A helical minibinder against a DUF2487 family protein

The surface covered by the binder joined three parts of the target, a DUF2487 family protein from Bacillaceae. At one side lay a helix near the N-terminus with a tyrosine at its end, in the middle a helix tip and a loop rich in basic residues, and at the other side a hydrophobic patch at the C-terminus. The 91-residue binder met this surface mainly with its fourth helix, assisted by its second.

Target sequence: MKWTAYDVSMYEKEKQYIDTAVLPLLPLTFSERAKLAAADGEFMQLVTNEIERQLKGRLFLFPSFPYFASETLDVCVERLNCWTTELKEAGMRHVFYVTTDQKWKEKESMLTGVLFFLPSIPFEHMDDSYKQQIVYEQTTKLLNAFISHWV

Starting binder sequence: GVEELRRRVRAGGSLPEISAGAAEVAQSDDPDELRRLADVLREIFERAKGHPMELYYSKNIFLQILVTVKPENHAILKDVIDELIEEIRKQ

Predicted structure:
């Protein structure tokens, strides 16, 4: 499921099945790293969309959690934990974060959901078949990691 | 075990509870118990037909079993699960 009016109306009827929330953590900056941050966001979107497609019936993919690179990490953790509280109160047993940004590892023990990493990959220098292979491999890896947390 | 799981499926038990039971049976070392699990997975699919959310949830049960089953027993369940996932796509 995704955050659409149609899927939300289905969610209200099917709450007993939808117990897993996914929050992509979207880095934002207007520095010289802006293009790389945007590319990381696009890569996360490709992977998380495919995971939602495969895990329909149990998984809810939420809009990305945006944060500026200039925000302090402790402020980001506090905001993210507030979002996680809302999702858990709504009935989500599992809240999964997906990020390309390794700085989150420094505060992983302070997070109330589960943190998963994707690589930051410079796609602009790759041909389309190689891009598709990387997305497939990372999707498969992340999919299996999510399923393992359902036990 | 697998017979308790089958009884729960036939009694109309919830798919979340069935998922937990199926994952537990999937860790068995007994190939015959795993073949009976494969039959129970077919029963889960047949029960879910005509119910889109139950079909989607059942697919998640089948995927979880493939992650949970011991590597040496993967082949016992893989062909049945692949067939059932394809049947769900056709729905």

All structures and outcomes here reflect how a computer model saw the interface, and none was measured in a laboratory. Each mutant was built on and compared with the reference, the best design up to that point.

The replacement L15→A was expected to hurt binding severely. In the binder's second helix, L15 had rested against target Y17, and with alanine the model could not place the binder reliably. A methyl group was probably too small to cover the ring as leucine did.

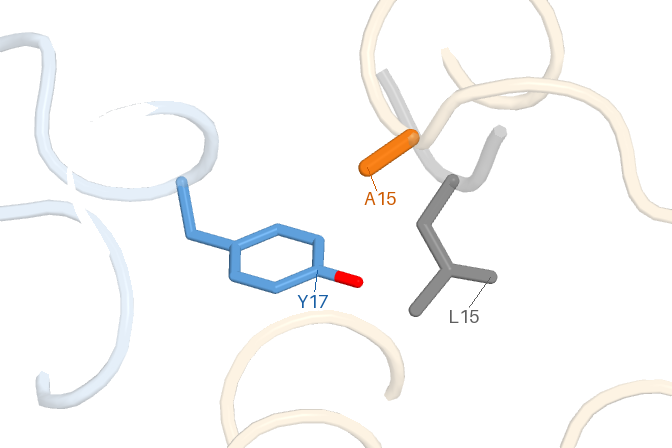
L15→A overlaid on the earlier pose, with the old side chain in gray, the new one in orange and target Y17 in blue. These views use one predicted model apiece and draw its polar contacts as dashes; some don't hold up in repeat predictions, and the text doesn't count them.

E54→W was also expected to hurt badly. The glutamate, in the binder's fourth helix, had formed a hydrogen bond with target Y17, and the mutant had no dependable pose. Tryptophan cannot accept a hydrogen bond as a carboxylate does, and its bulk may have added to the difficulty.

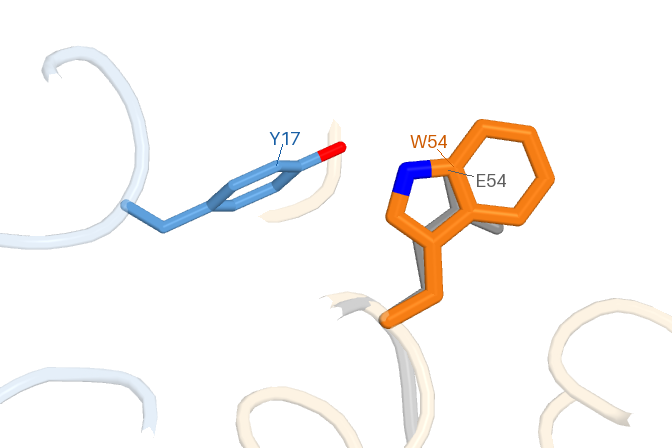
E54→W overlaid on the earlier pose, beside target Y17.

With N60→E, the model expected a large loss. Further along the fourth helix, N60 had lain against target L55 and W150 and hydrogen-bonded to the backbone of K56. The mutant's placement was uncertain, but a longer, charged side chain plausibly suited this partly hydrophobic site poorly.

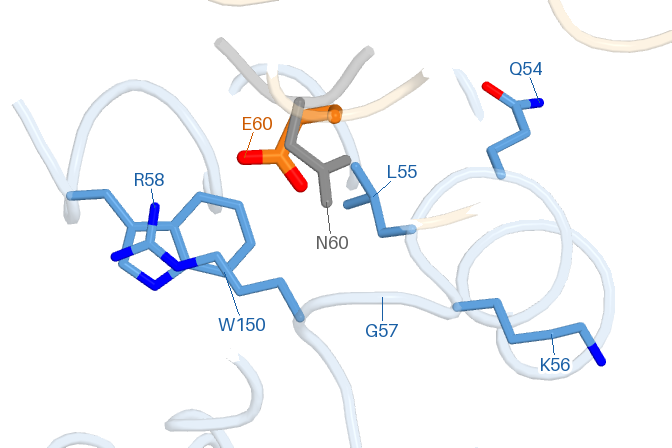
N60→E with target Q54, L55, K56, G57, R58 and W150.

S19→Q was expected to hurt. This serine of the second helix had only grazed target R58, and glutamine left the binding mode unresolved. So light a contact did not explain the result, although room for a longer side chain may have been lacking.

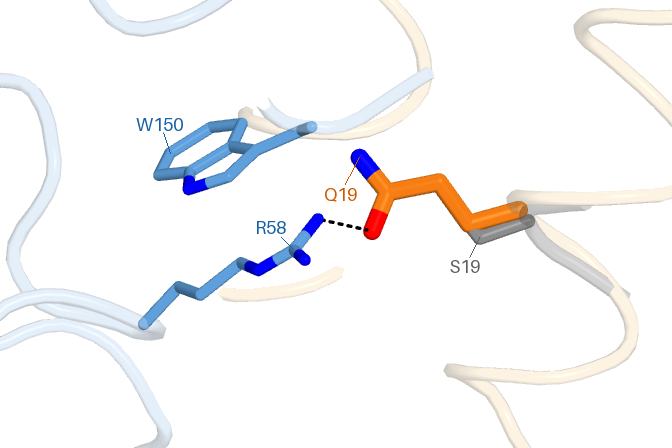
S19→Q with target R58 and W150.

The mutant Y57→F was expected to bind less well. Both rings, projecting from the fourth helix, lay against target Y17 and R58. The contacts therefore offered no explanation, though the missing hydroxyl may have been useful beside these partly polar neighbors.

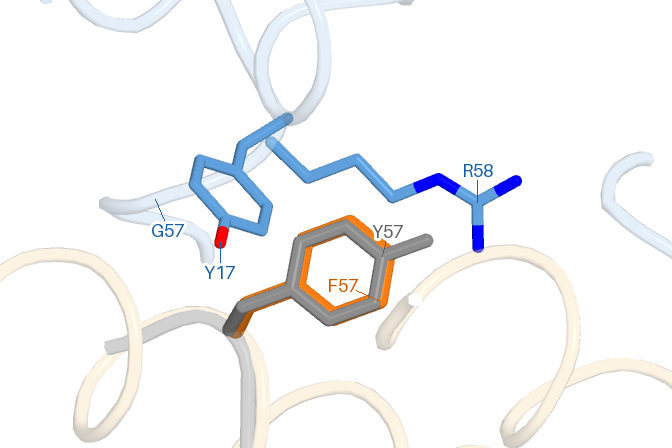
Y57→F with target Y17, G57 and R58.

E54→L was likewise expected to hurt. Leucine still touched target Y17 but could not form the hydrogen bond, and binder M53 lost its contact with target I18. Nonpolar contact seemed an inadequate substitute for a polar partner here.

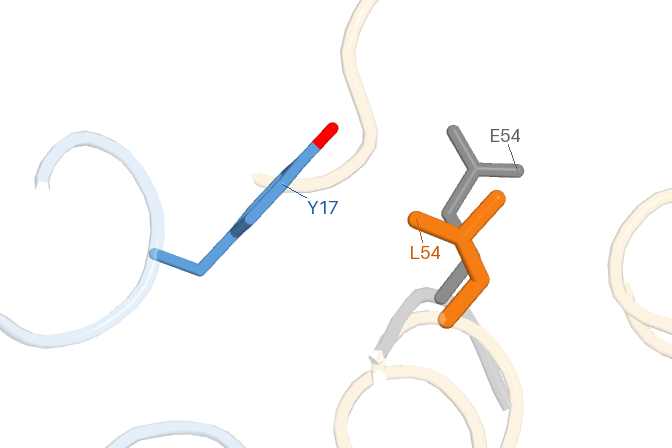
E54→L beside target Y17.

For P16→D, the expected harm was large. P16 had sat against target Y17 next to binder L15, and aspartate yielded no trustworthy pose. It exchanged a rigid, nonpolar ring for a charge, which probably made a poor cover for an aromatic side chain.

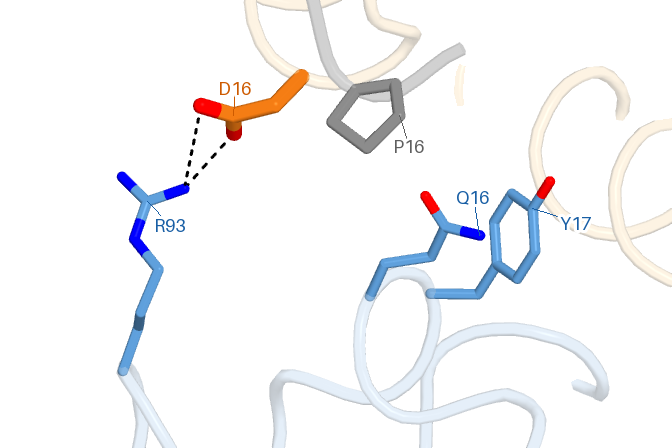
P16→D with target Q16, Y17 and R93.

P16→S was expected to hurt too, though less severely. The binder again could not be placed with confidence. Since serine is neutral, charge alone could not account for both results, and proline's nonpolar surface or its restraint of the backbone probably mattered.

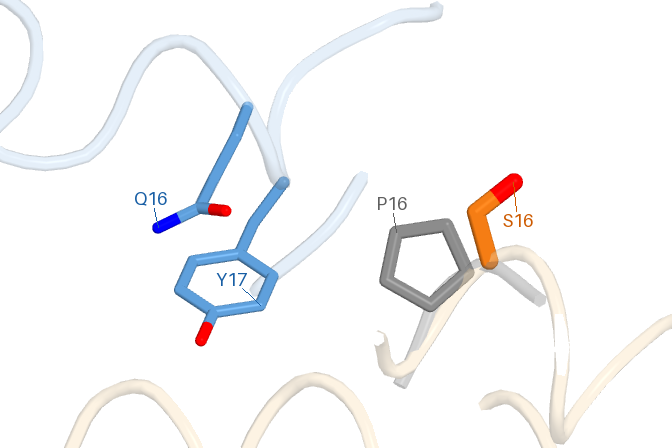
P16→S overlaid on the earlier pose, with target Q16 and Y17.

Q64→N was expected to hurt greatly. From the fourth helix, Q64 had reached target I147 in the C-terminal patch, whereas the mutant found no settled position. Asparagine keeps the amide but is one methylene shorter, suggesting that reach or nonpolar surface counted here.

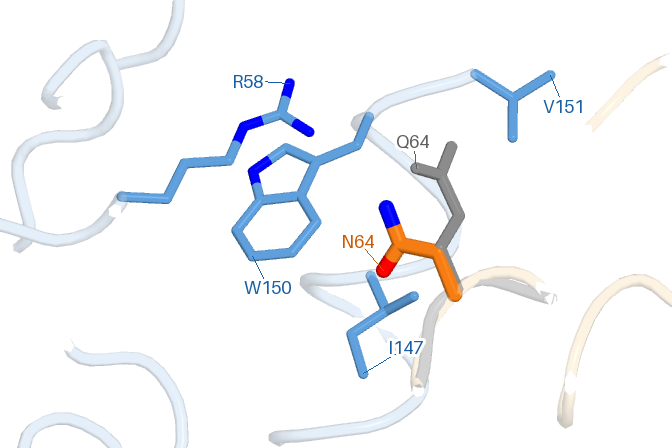
Q64→N overlaid on the earlier pose, with target R58, I147, W150 and V151.

The paired replacements S14→P and Y56→W were expected to help. Binder position 14, in a loop, made no lasting target contact before or after. In the fourth helix, Y56 had leaned on target K56, and the broader tryptophan covered both K56 and G57. The indole may have fitted the target loop better, or proline may have stiffened the binder, but their contributions could not be separated. This mutant became the reference, and both replacements were carried forward.

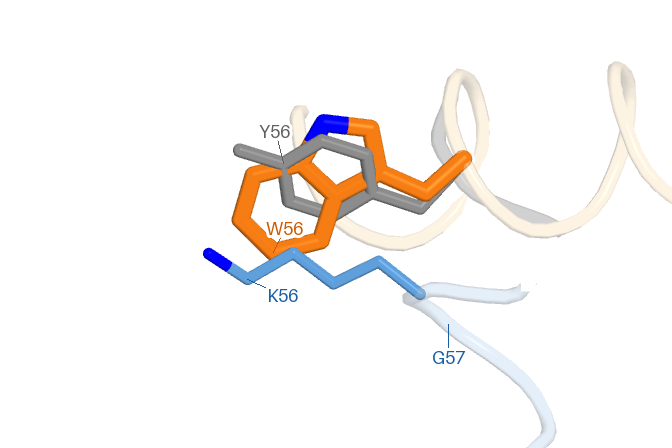
Y56→W with target K56 and G57.

On that background, L15→I was expected to hurt considerably. Leucine's contact with target Y17 gave way to an uncertain pose. Isoleucine has the same size but branches closer to the backbone, so shape appeared to matter as well as hydrophobicity.

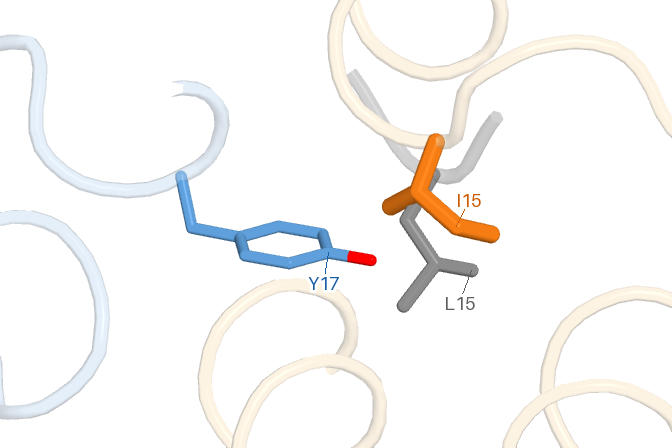
L15→I beside target Y17.

A large loss was also expected from L15→F. Phenylalanine still met target Y17, but a hydrogen bond that the reference made between binder N60 and the backbone of target L55 disappeared. The larger ring may have shifted the way the binder sat.

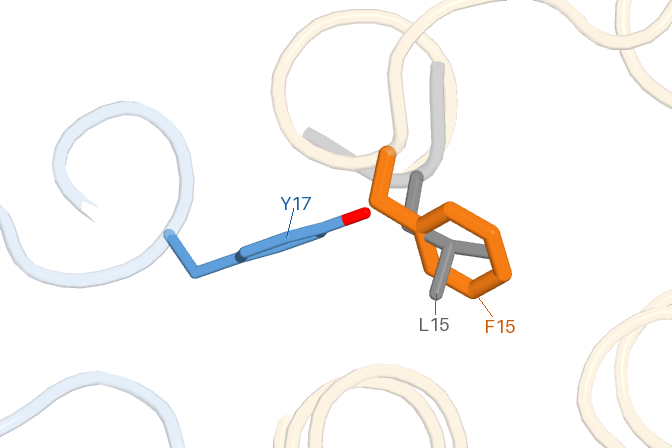
L15→F beside target Y17.

Q64→F was expected to help. In the reference, the glutamine touched target I147 and hydrogen-bonded to R58. Phenylalanine gave up that bond but spread across I147, W150 and V151, while binder N60 gained contact with R58. Covering the hydrophobic patch was apparently worth more than the polar interaction, in keeping with the poor showing of the shorter asparagine. The mutant became the new reference.

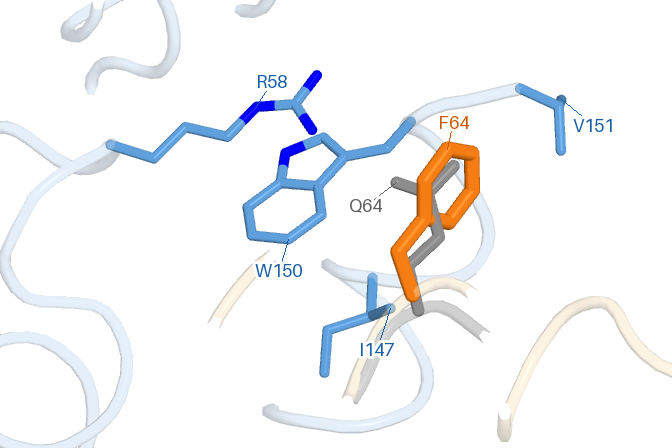
Q64→F with target R58, I147, W150 and V151.

The model expected N60→T to help as well. Threonine kept asparagine's contacts with target L55, R58 and W150 but lost its hydrogen bonds to the backbone of L55 and K56. Meanwhile, binder K59 gained a hydrogen bond to target Q54. The backbone bonds thus seemed dispensable, and the earlier trouble with glutamate more likely reflected length or charge. Threonine, compact and bearing a methyl group, was kept in the reference.

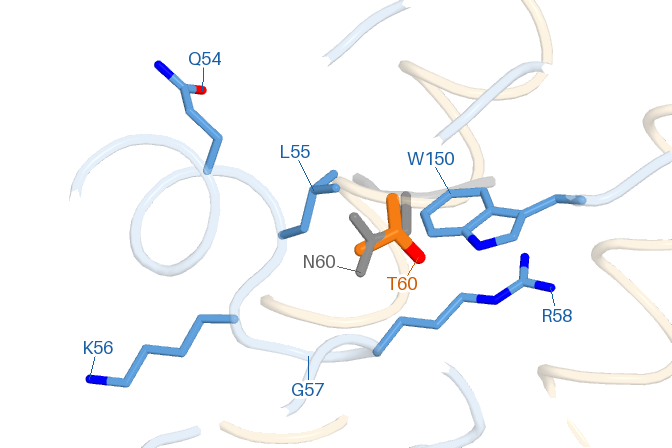
N60→T with target Q54, L55, K56, G57, R58 and W150.

Tried on this reference, L15→F was again expected to hurt badly. The ring touched target Y17 as leucine had, and no contact was lost elsewhere. The contacts left the result unexplained, and the hydrogen bond lost in the earlier phenylalanine mutant could not be the general cause.

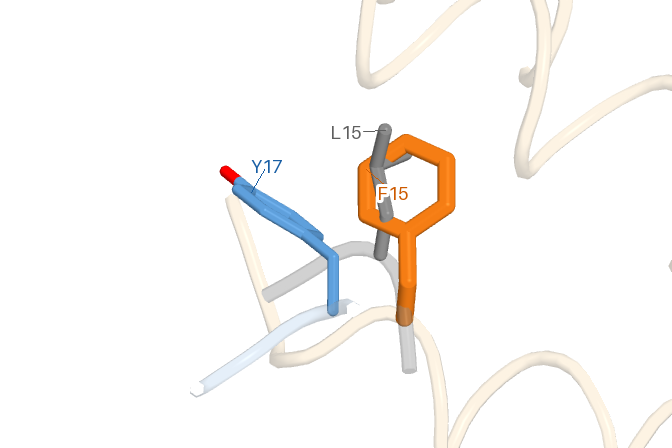
L15→F in the T60 background, beside target Y17.

Y57→M was expected to do serious harm. Tyrosine had bridged target Y17 and R58, and methionine left the binder without a reliable placement. Taken with the milder loss for phenylalanine, this suggested that the flat ring mattered and that the hydroxyl added something further.

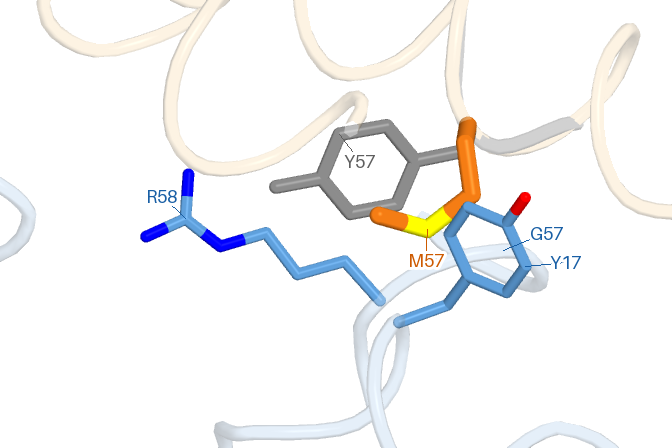
Y57→M overlaid on the earlier pose, with target Y17, G57 and R58.

Together, M53→R and K59→S, both in the fourth helix, were expected to hurt. M53 had nestled among target M1, E14, Y17, I18 and G57, whereas arginine lay along K13 and E14 and formed a salt bridge with the latter. Serine only brushed target Q54, to which lysine had hydrogen-bonded, and binder W56 lost a contact it had by then made with target M10. The salt bridge apparently did not repay these losses, though neither replacement could be blamed alone.

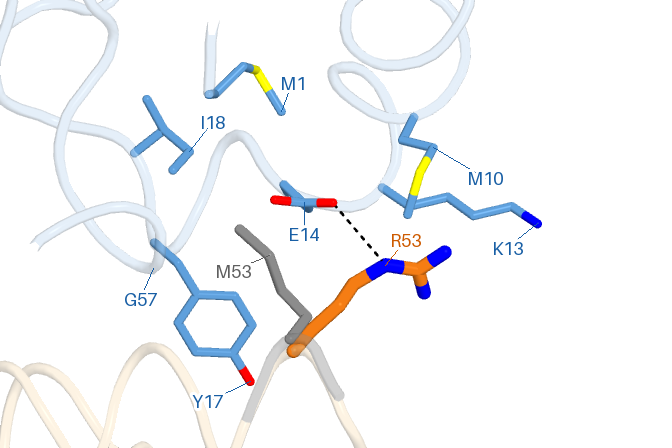
M53→R with target M1, M10, K13, E14, Y17, I18 and G57.

The combination of E54→R and K59→N was expected to hurt severely. Arginine lost glutamate's hydrogen bond to target Y17 and found no stable partner. Asparagine lay against target Q54 and preserved a hydrogen bond to it, while binder V67 lost contact with target S148. The other results at position 54 made arginine the likelier cause, but it was not tested alone.

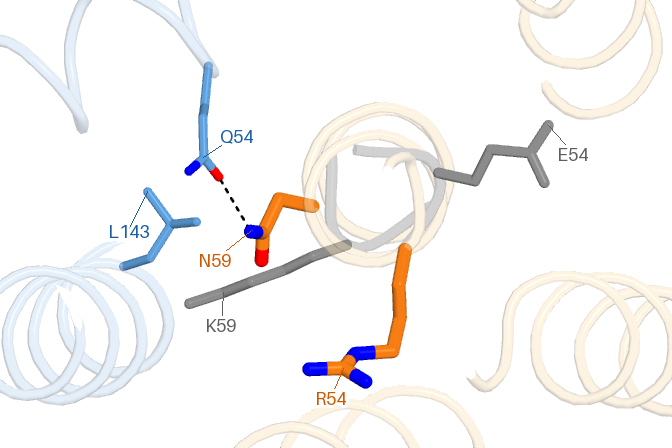
E54→R and K59→N, with the earlier binder overlaid on the new pose and target Q54 and L143 shown.

The best design overall carried S14→P, Y56→W, N60→T and Q64→F. It was predicted to bind far better than the starting design, and its interface was modelled with confidence.

Final binder sequence: GVEELRRRVRAGGPLPEISAGAAEVAQSDDPDELRRLADVLREIFERAKGHPMELWYSKTIFLFILVTVKPENHAILKDVIDELIEEIRKQ

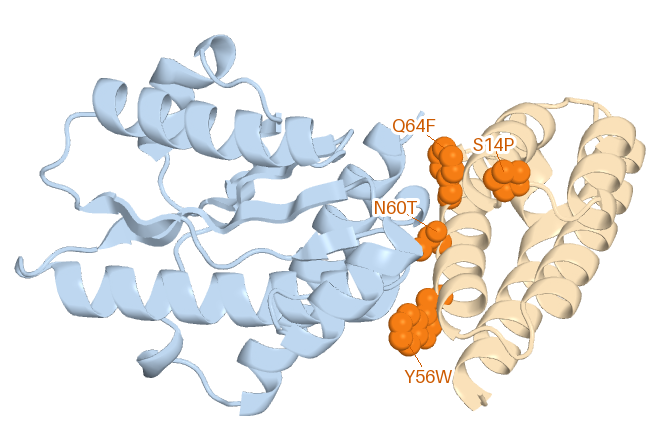
The final complex, with the target in pale blue, the binder in pale orange and the side chains that differ from the start as orange spheres.

Around target Y17, the predictions favored a closely fitted set of binder side chains: leucine at 15, proline at 16, a hydrogen-bonding glutamate at 54 and tyrosine at 57, which also reached target R58. Every replacement tried in this set was expected to hurt, even conservative ones. Beside them, methionine at 53 filled a largely nonpolar site that included target M1 and I18.

Across the middle, the predictions favored a compact, neutral threonine at binder position 60, against target L55, R58 and W150. Tryptophan at 56, on target M10 and K56, and lysine at 59, bonded to target Q54, belonged to the preferred design, although neither position was varied alone. At the C-terminal patch, they favored a large hydrophobic ring at binder position 64 over target I147, W150 and V151, with binder V67 alongside. They argued against acidic residues at binder positions 16 and 60, a short polar side chain at 64, glutamine at 19, and any disturbance of the fit around target Y17.